Designing a nanobody against a SPOR domain-containing protein from Rhodobacterales

Target sequence: MKASLSAEDAAVTAAIDAVSRQLSAAVTREVPADTIPKGTRLVQLGAFDSPEIAREQWDKLNRRFAVYLGSKDRVVQKATSGGRVFYRLRAMGFEDIADARRFCSALVSEKADCIPVVTR

Starting nanobody, numbered sequentially along the chain: QVQLVESGGGLVQAGGSLRLSCAASGSISSVDFMGWYRQAPGKERELVAAIIGGDFAYYADSVKGRFTISRDNAKNTVYLQMNSLKPEDTAVYYCNFRRLNNGLSPAGAPDYWGKGTPVTVSS

All structures and binding changes described here are computed predictions, not measurements.

1. What happens with A to T at position 57, G to L at 103 and D to R at 111? The binder's A57 grazes target V19, G103 grazes target I16, V67 and Y68, and D111 has no regular partner. Result: The variant is predicted to be tolerated, and the starting design stays. R111 forms a salt bridge with target D9 and L103 a backbone hydrogen bond to target E110, without a clear net gain.

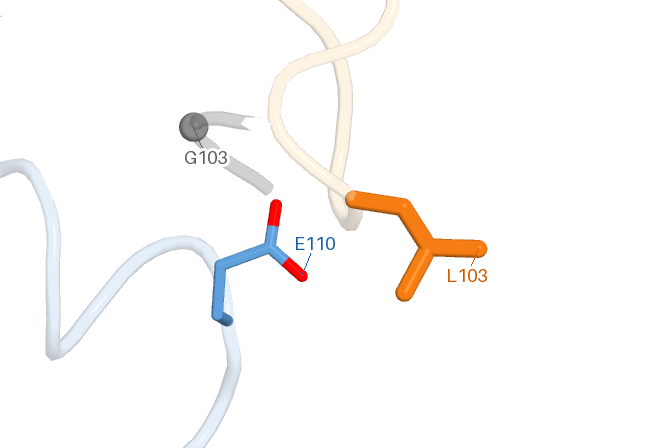
G to L at 103 beside target E110, with the old binder overlaid on the new pose; old side chains are gray, new ones orange and target residues blue. Only one of the repeated predictions is pictured each time, with dashes for its possible hydrogen bonds; a bond that most other predictions lack is treated as absent in the text.

2. What about I to M at position 52, A to E at 57 and G to L at 103? The binder's I52 rests against target A15, I16 and V67, while A57 and G103 make only glancing contacts. Result: The calculation disfavors this variant. It cannot be placed reliably on the target, so contacts offer no explanation.

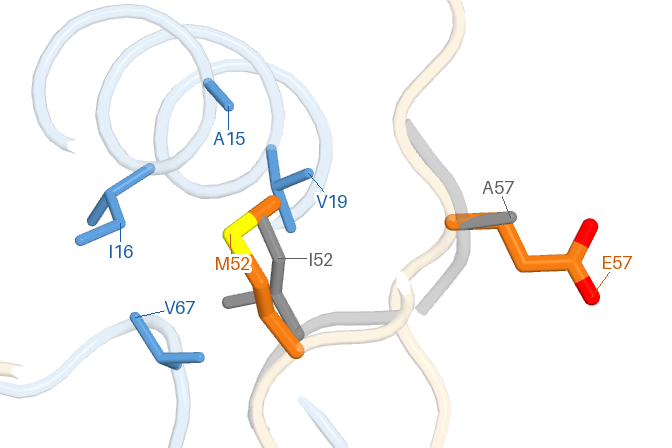
I to M at 52 and A to E at 57, overlaid on the earlier pose near target A15, I16, V19 and V67.

3. How does the binder fare with F to V at position 56, S to R at 105 and D to R at 111? F56 lies against target V19, L23 and S71, S105 brushes target I16, and D111 is unpaired. Result: The modelled interface improves, and all three substitutions carry forward. V56 keeps target V19 and L23, R105 still only brushes I16, and R111 touches target L5 and pairs with E8. Positive charge plausibly suits this acidic end of the helix, although R111 brought no clear gain in variant 1.

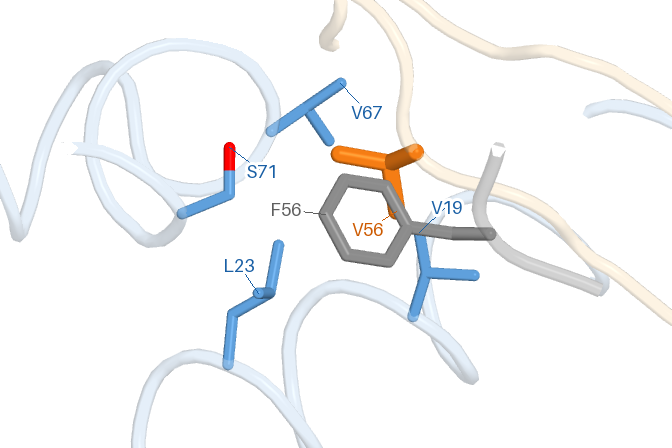
F to V at 56, with target V19, L23, V67 and S71.

4. What follows from R to H at position 98, N to D at 102 and R to Y at 111? R98 forms salt bridges with target E8 and D9, N102 hydrogen-bonds to target E110, and R111 contacts target L5 and E8. Result: This variant is predicted to bind worse. The binder shifts, with H98 and Y111 against target V12. D102 hydrogen-bonds to target S109 but sits near the negative E110. Lost salt bridges and charge repulsion are likely costs.

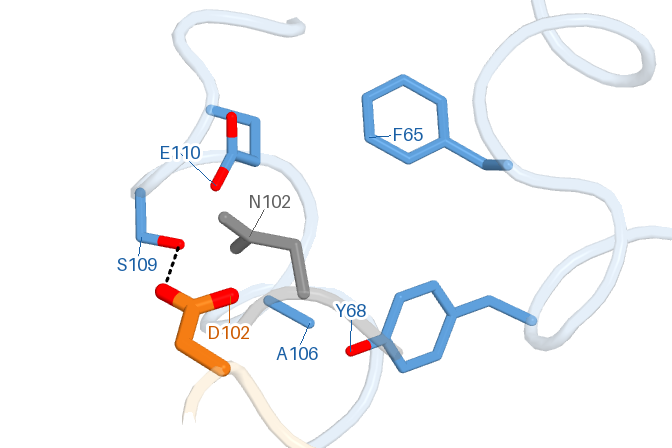
N to D at 102, with target F65, Y68, A106, S109 and E110.

5. What is the effect of D to M at position 32, R to K at 98 and R to E at 105? D32 hydrogen-bonds to target Y68, R98 pairs with target E8 and D9, and R105 skims target I16. Result: The modelled interface deteriorates. M32 reaches target Y68, R102 and A106, but K98 retains only D9 and E105 finds no partner. Lysine may span the acidic pair less well than arginine's broad charged tip.

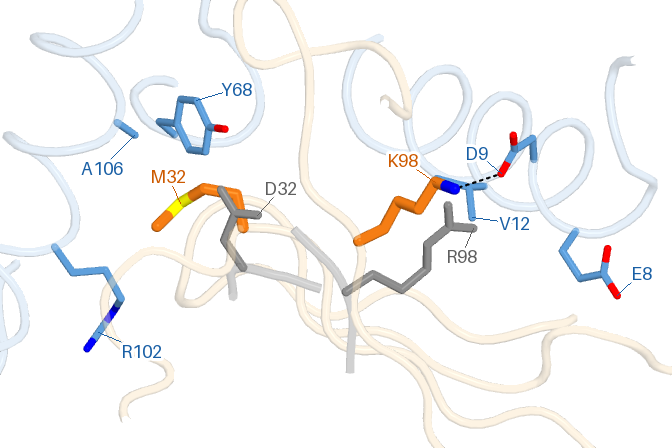
D to M at 32 and R to K at 98, with target E8, D9, V12, Y68, R102 and A106.

6. How do G to Q at position 54, Y to I at 58 and N to H at 102 compare? G54 has no lasting contact, Y58 covers target A15, A18 and V19, and N102 bonds to target E110. Result: The combination is predicted to be damaging. Q54 hydrogen-bonds to target V67 and D99 and touches Y68, K72 and F103, while H102 keeps E110. However, I58 loses target A18 and the binder's I52 leaves A15 and V19. Weaker coverage of the helix may outweigh the additions.

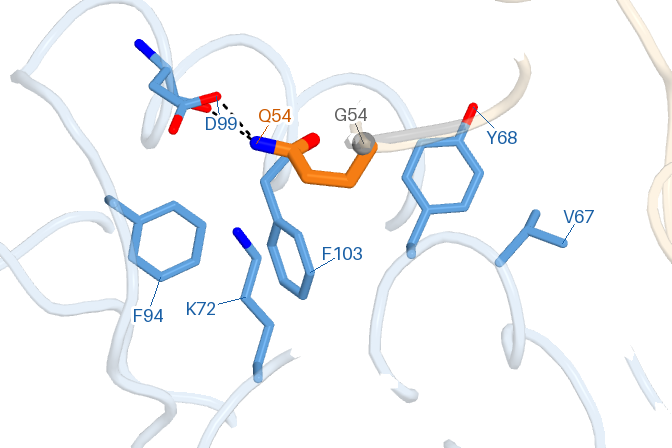
G to Q at 54, with target V67, Y68, K72, F94, D99 and F103.

7. What comes of S to Y at position 29, F to R at 33 and I to L at 52? S29 has no regular partner, F33 touches target V12, and I52 meets target A15, I16, V19 and V67. Result: The variant is strongly disfavored by the calculation. Y29 only grazes target R102, L52 loses V67, and R33 lies against V12. Placing a charge on that hydrophobic surface is a plausible penalty.

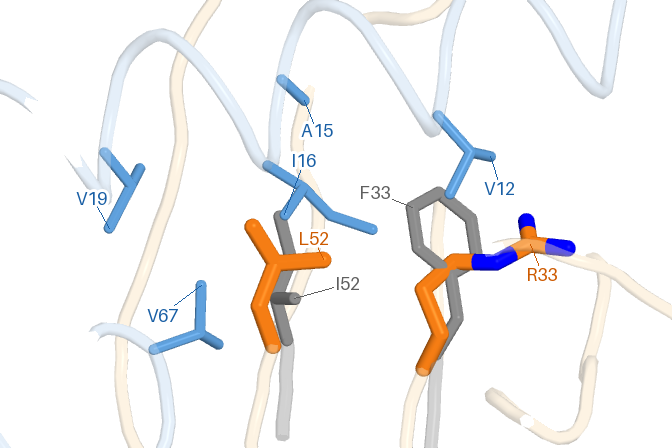
I to L at 52 and F to R at 33, with target V12, A15, I16, V19 and V67.

8. What about D to N at position 32 and G to L at 103? D32 hydrogen-bonds to target Y68, and G103 lightly touches target I16, V67 and Y68. Result: The pair is predicted to be advantageous, giving a new best design so far. N32 lets go of Y68, but the binder's N102 gains a backbone hydrogen bond to it, and L103 leans on target E110. The CDR3 loop may sit better, though L103 also appeared in variants 1 and 2 without a gain.

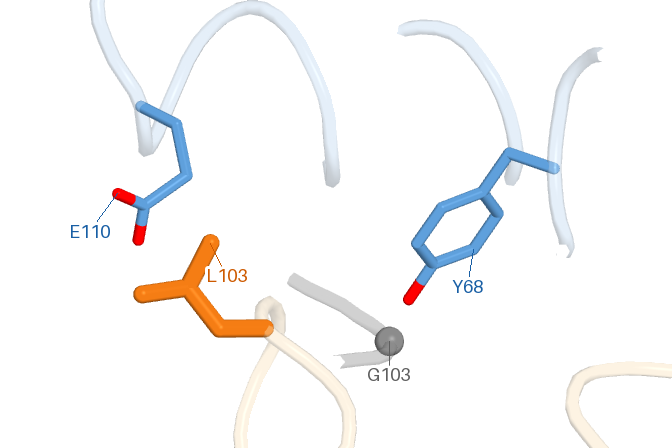
G to L at 103, with target Y68 and E110.

9. How does the design respond to Y to K at position 58 and R to I at 105? Y58 covers target A15 and V19, and R105 skims target I16 and D17. Result: The modelled interface deteriorates sharply. K58 keeps the same neighbors, I105 moves to target D9 and V12, and the binder shifts, losing the bond from its N102 to target Y68. Lysine probably covers the nonpolar helix face less well than a ring.

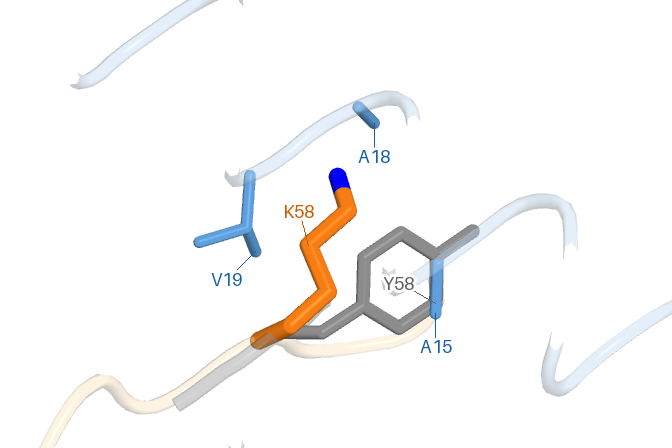
Y to K at 58, with target A15, A18 and V19.

10. What happens with F to W at position 33, G to S at 53 and A to T at 57? F33 touches target V12, G53 has no regular partner, and A57 grazes target V19. Result: The calculation favors this variant, which becomes the best design so far. W33 spreads across target V12, A15 and I16, while S53 only brushes target Y68 and T57 still grazes V19. The larger ring is the likeliest contributor, though it is not tested alone.

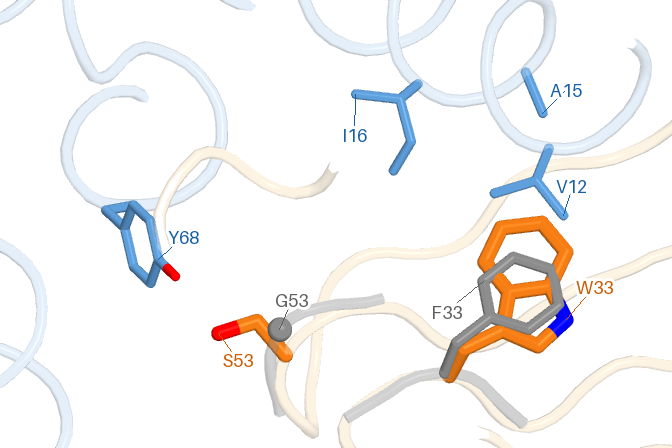
F to W at 33 and G to S at 53, with target V12, A15, I16 and Y68.

11. What is the effect of S to L at position 53, L to I at 104 and P to V at 106? S53 brushes target Y68, L104 lies against target I16, V67 and Y68, and P106 meets target D9 and V12. Result: These substitutions are predicted to be tolerated but are not kept. I104 and V106 preserve their contacts. L53 gains target V67 and Y68, while the binder's W33 and I52 lose I16, so gains and losses may cancel.

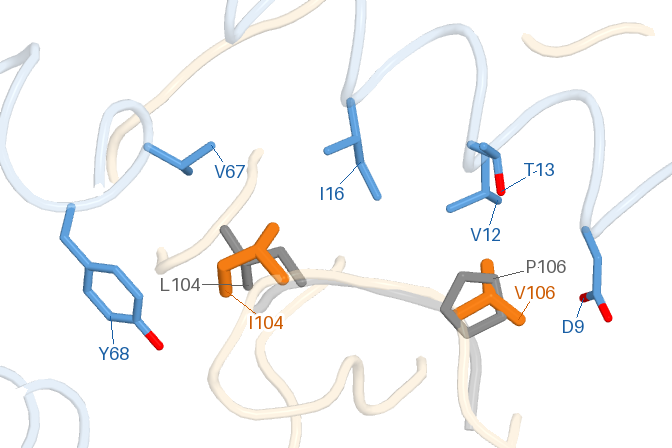
L to I at 104 and P to V at 106, with target D9, V12, T13, I16, V67 and Y68.

12. What follows from L to F at position 100, L to W at 104 and R to H at 105? L100 touches target V12 and I16, L104 meets target I16, V67 and Y68, and R105 now forms a salt bridge with target D17. Result: The variant is predicted to bind much worse. W104 keeps its neighbors, but F100 loses I16 and H105 loses the salt bridge. The bulky rings may also crowd the loop, as the binder's N102 loses its bond to target Y68.

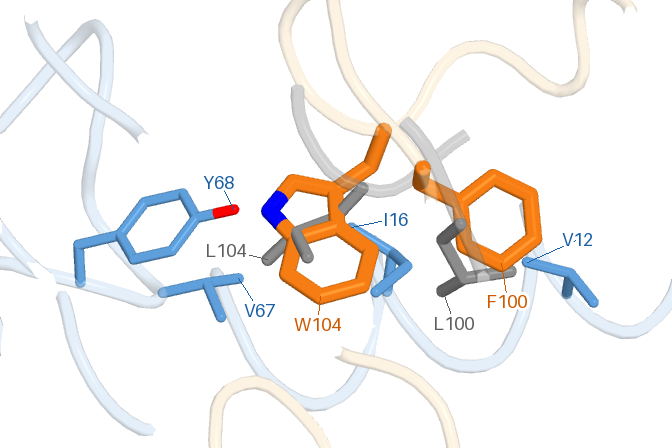
L to W at 104 and L to F at 100, with target V12, I16, V67 and Y68.

13. How do N to Y at position 102 and L to F at 103 fare? N102 hydrogen-bonds to target Y68 and S109 and touches A106, while L103 leans on target E110. Result: The pair is predicted to be highly damaging. F103 retains E110, but Y102 merely rests against S109. Losing the compact asparagine's hydrogen bonds is the likely cause.

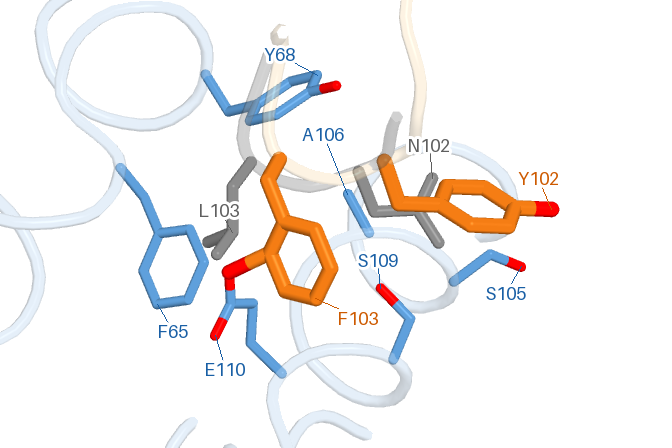
N to Y at 102 and L to F at 103, with target F65, Y68, S105, A106, S109 and E110.

14. What about I to F at position 52 and D to E at 55? I52 touches target I16, and D55 forms a salt bridge with target K72. Result: The modelled interface deteriorates greatly. F52 adds target V19 and V67, but the binder's W33 loses A15. E55 leaves K72 and approaches the negative target E95, suggesting that side-chain length matters as well as charge.

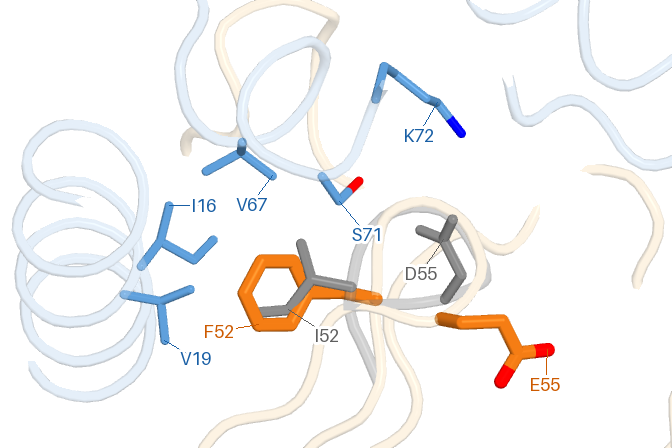
I to F at 52 and D to E at 55, with target I16, V19, V67, S71 and K72.

15. What comes of S to D at position 53, N to D at 101 and R to S at 111? S53 and N101 brush target Y68, and R111 pairs with target E8 and D9. Result: The calculation strongly disfavors this variant. None of the new residues holds a contact, and salt bridges from binder D55 to target K72 and binder R98 to target E8 also vanish. Weakened charge pairing probably explains much of the decline.

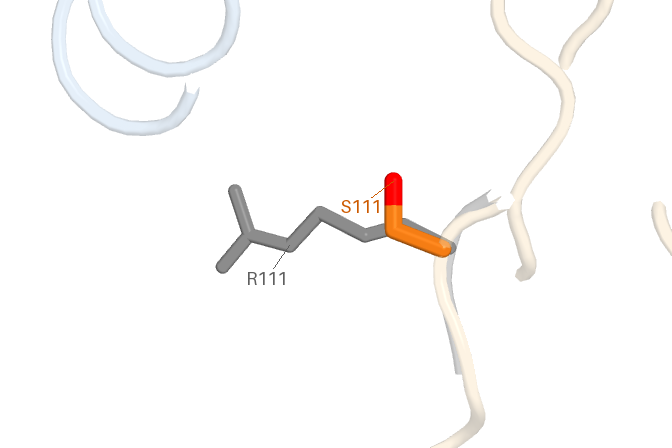
R to S at 111, with the old binder overlaid on the new pose and no target residue near enough to draw.

16. How does the binder respond to R to H at position 98 and N to D at 102? R98 pairs with target E8 and D9, and N102 contacts target Y68, A106 and S109. Result: Predicted binding is far worse. The binder docks differently, with H98 just grazing target V12 and D102 unpaired. As in variant 4, changing these apparent anchors together seems to unsettle the interface.

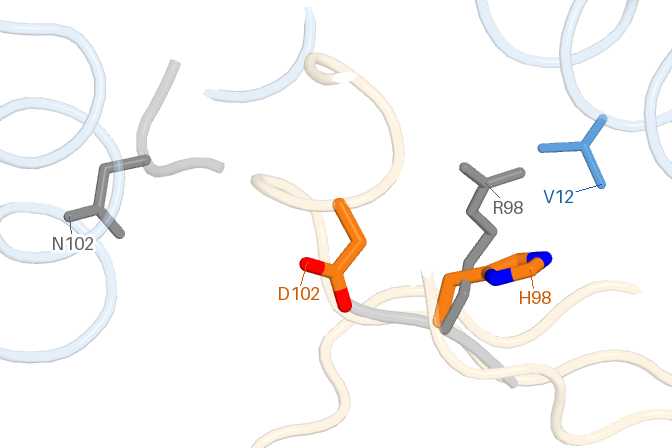
N to D at 102 and R to H at 98 near target V12, with the old binder overlaid on the new pose.

17. What happens with W to F at position 33, L to G at 103 and R to I at 105? W33 spans target V12, A15 and I16, L103 meets target E110, and R105 pairs with target D17. Result: The combination is predicted to be very damaging. F33 keeps only V12, G103 gives up E110, and I105 trades the salt bridge for target D9 and V12. Each loss may contribute.

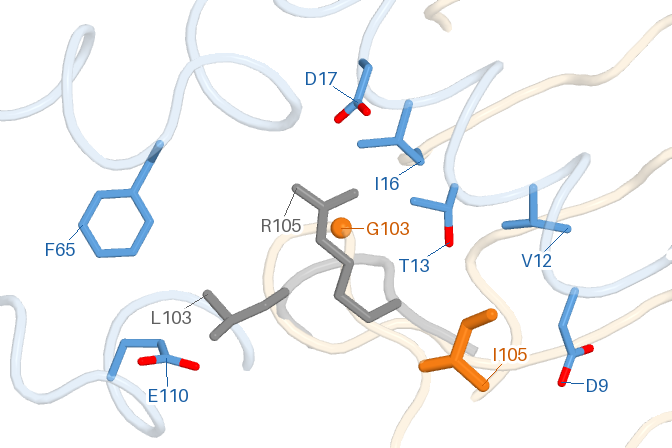
R to I at 105 and L to G at 103, with target D9, V12, T13, I16, D17, F65 and E110.

The best design overall is variant 10, which carries N32, W33, S53, V56, T57, L103, R105 and R111. It is predicted to bind far better than the start, with moderate confidence in the modelled interface.

Final sequence: QVQLVESGGGLVQAGGSLRLSCAASGSISSVNWMGWYRQAPGKERELVAAIISGDVTYYADSVKGRFTISRDNAKNTVYLQMNSLKPEDTAVYYCNFRRLNNLLRPAGAPRYWGKGTPVTVSS

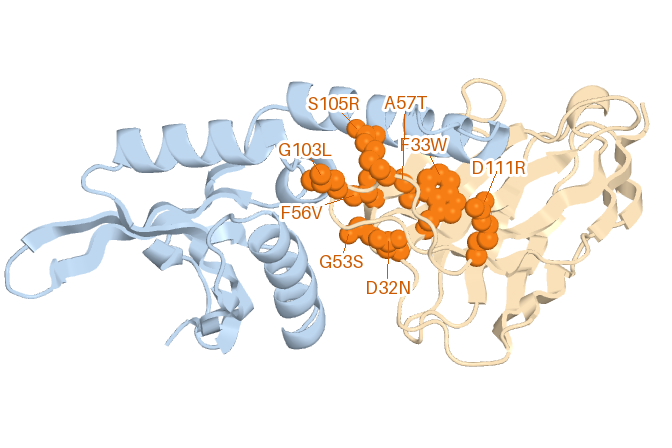
The final complex, with the target pale blue, the binder pale orange and side chains that differ from the start as orange spheres.

The predictions favor hydrophobic cover for target V12, A15, I16, V19 and V67, supplied by binder W33, I52, V56, Y58, L100 and L104. Around that patch they favor matched charges: binder R98 and R111 for target E8 and D9, R105 for target D17, and the short D55 for target K72. At the other edge, a compact, neutral N102 hydrogen-bonds to target Y68 and S109, while L103 rests against target E110.

The calculation disfavors variants that remove those arginines, put positive charge at binder position 33 or 58, replace N102, lengthen D55, or place aromatic rings at 52, 100, 103 or 104. Similar-sized nonpolar residues at 104 and 106 appear tolerated. Because substitutions always come in groups, each single-position preference is an inference.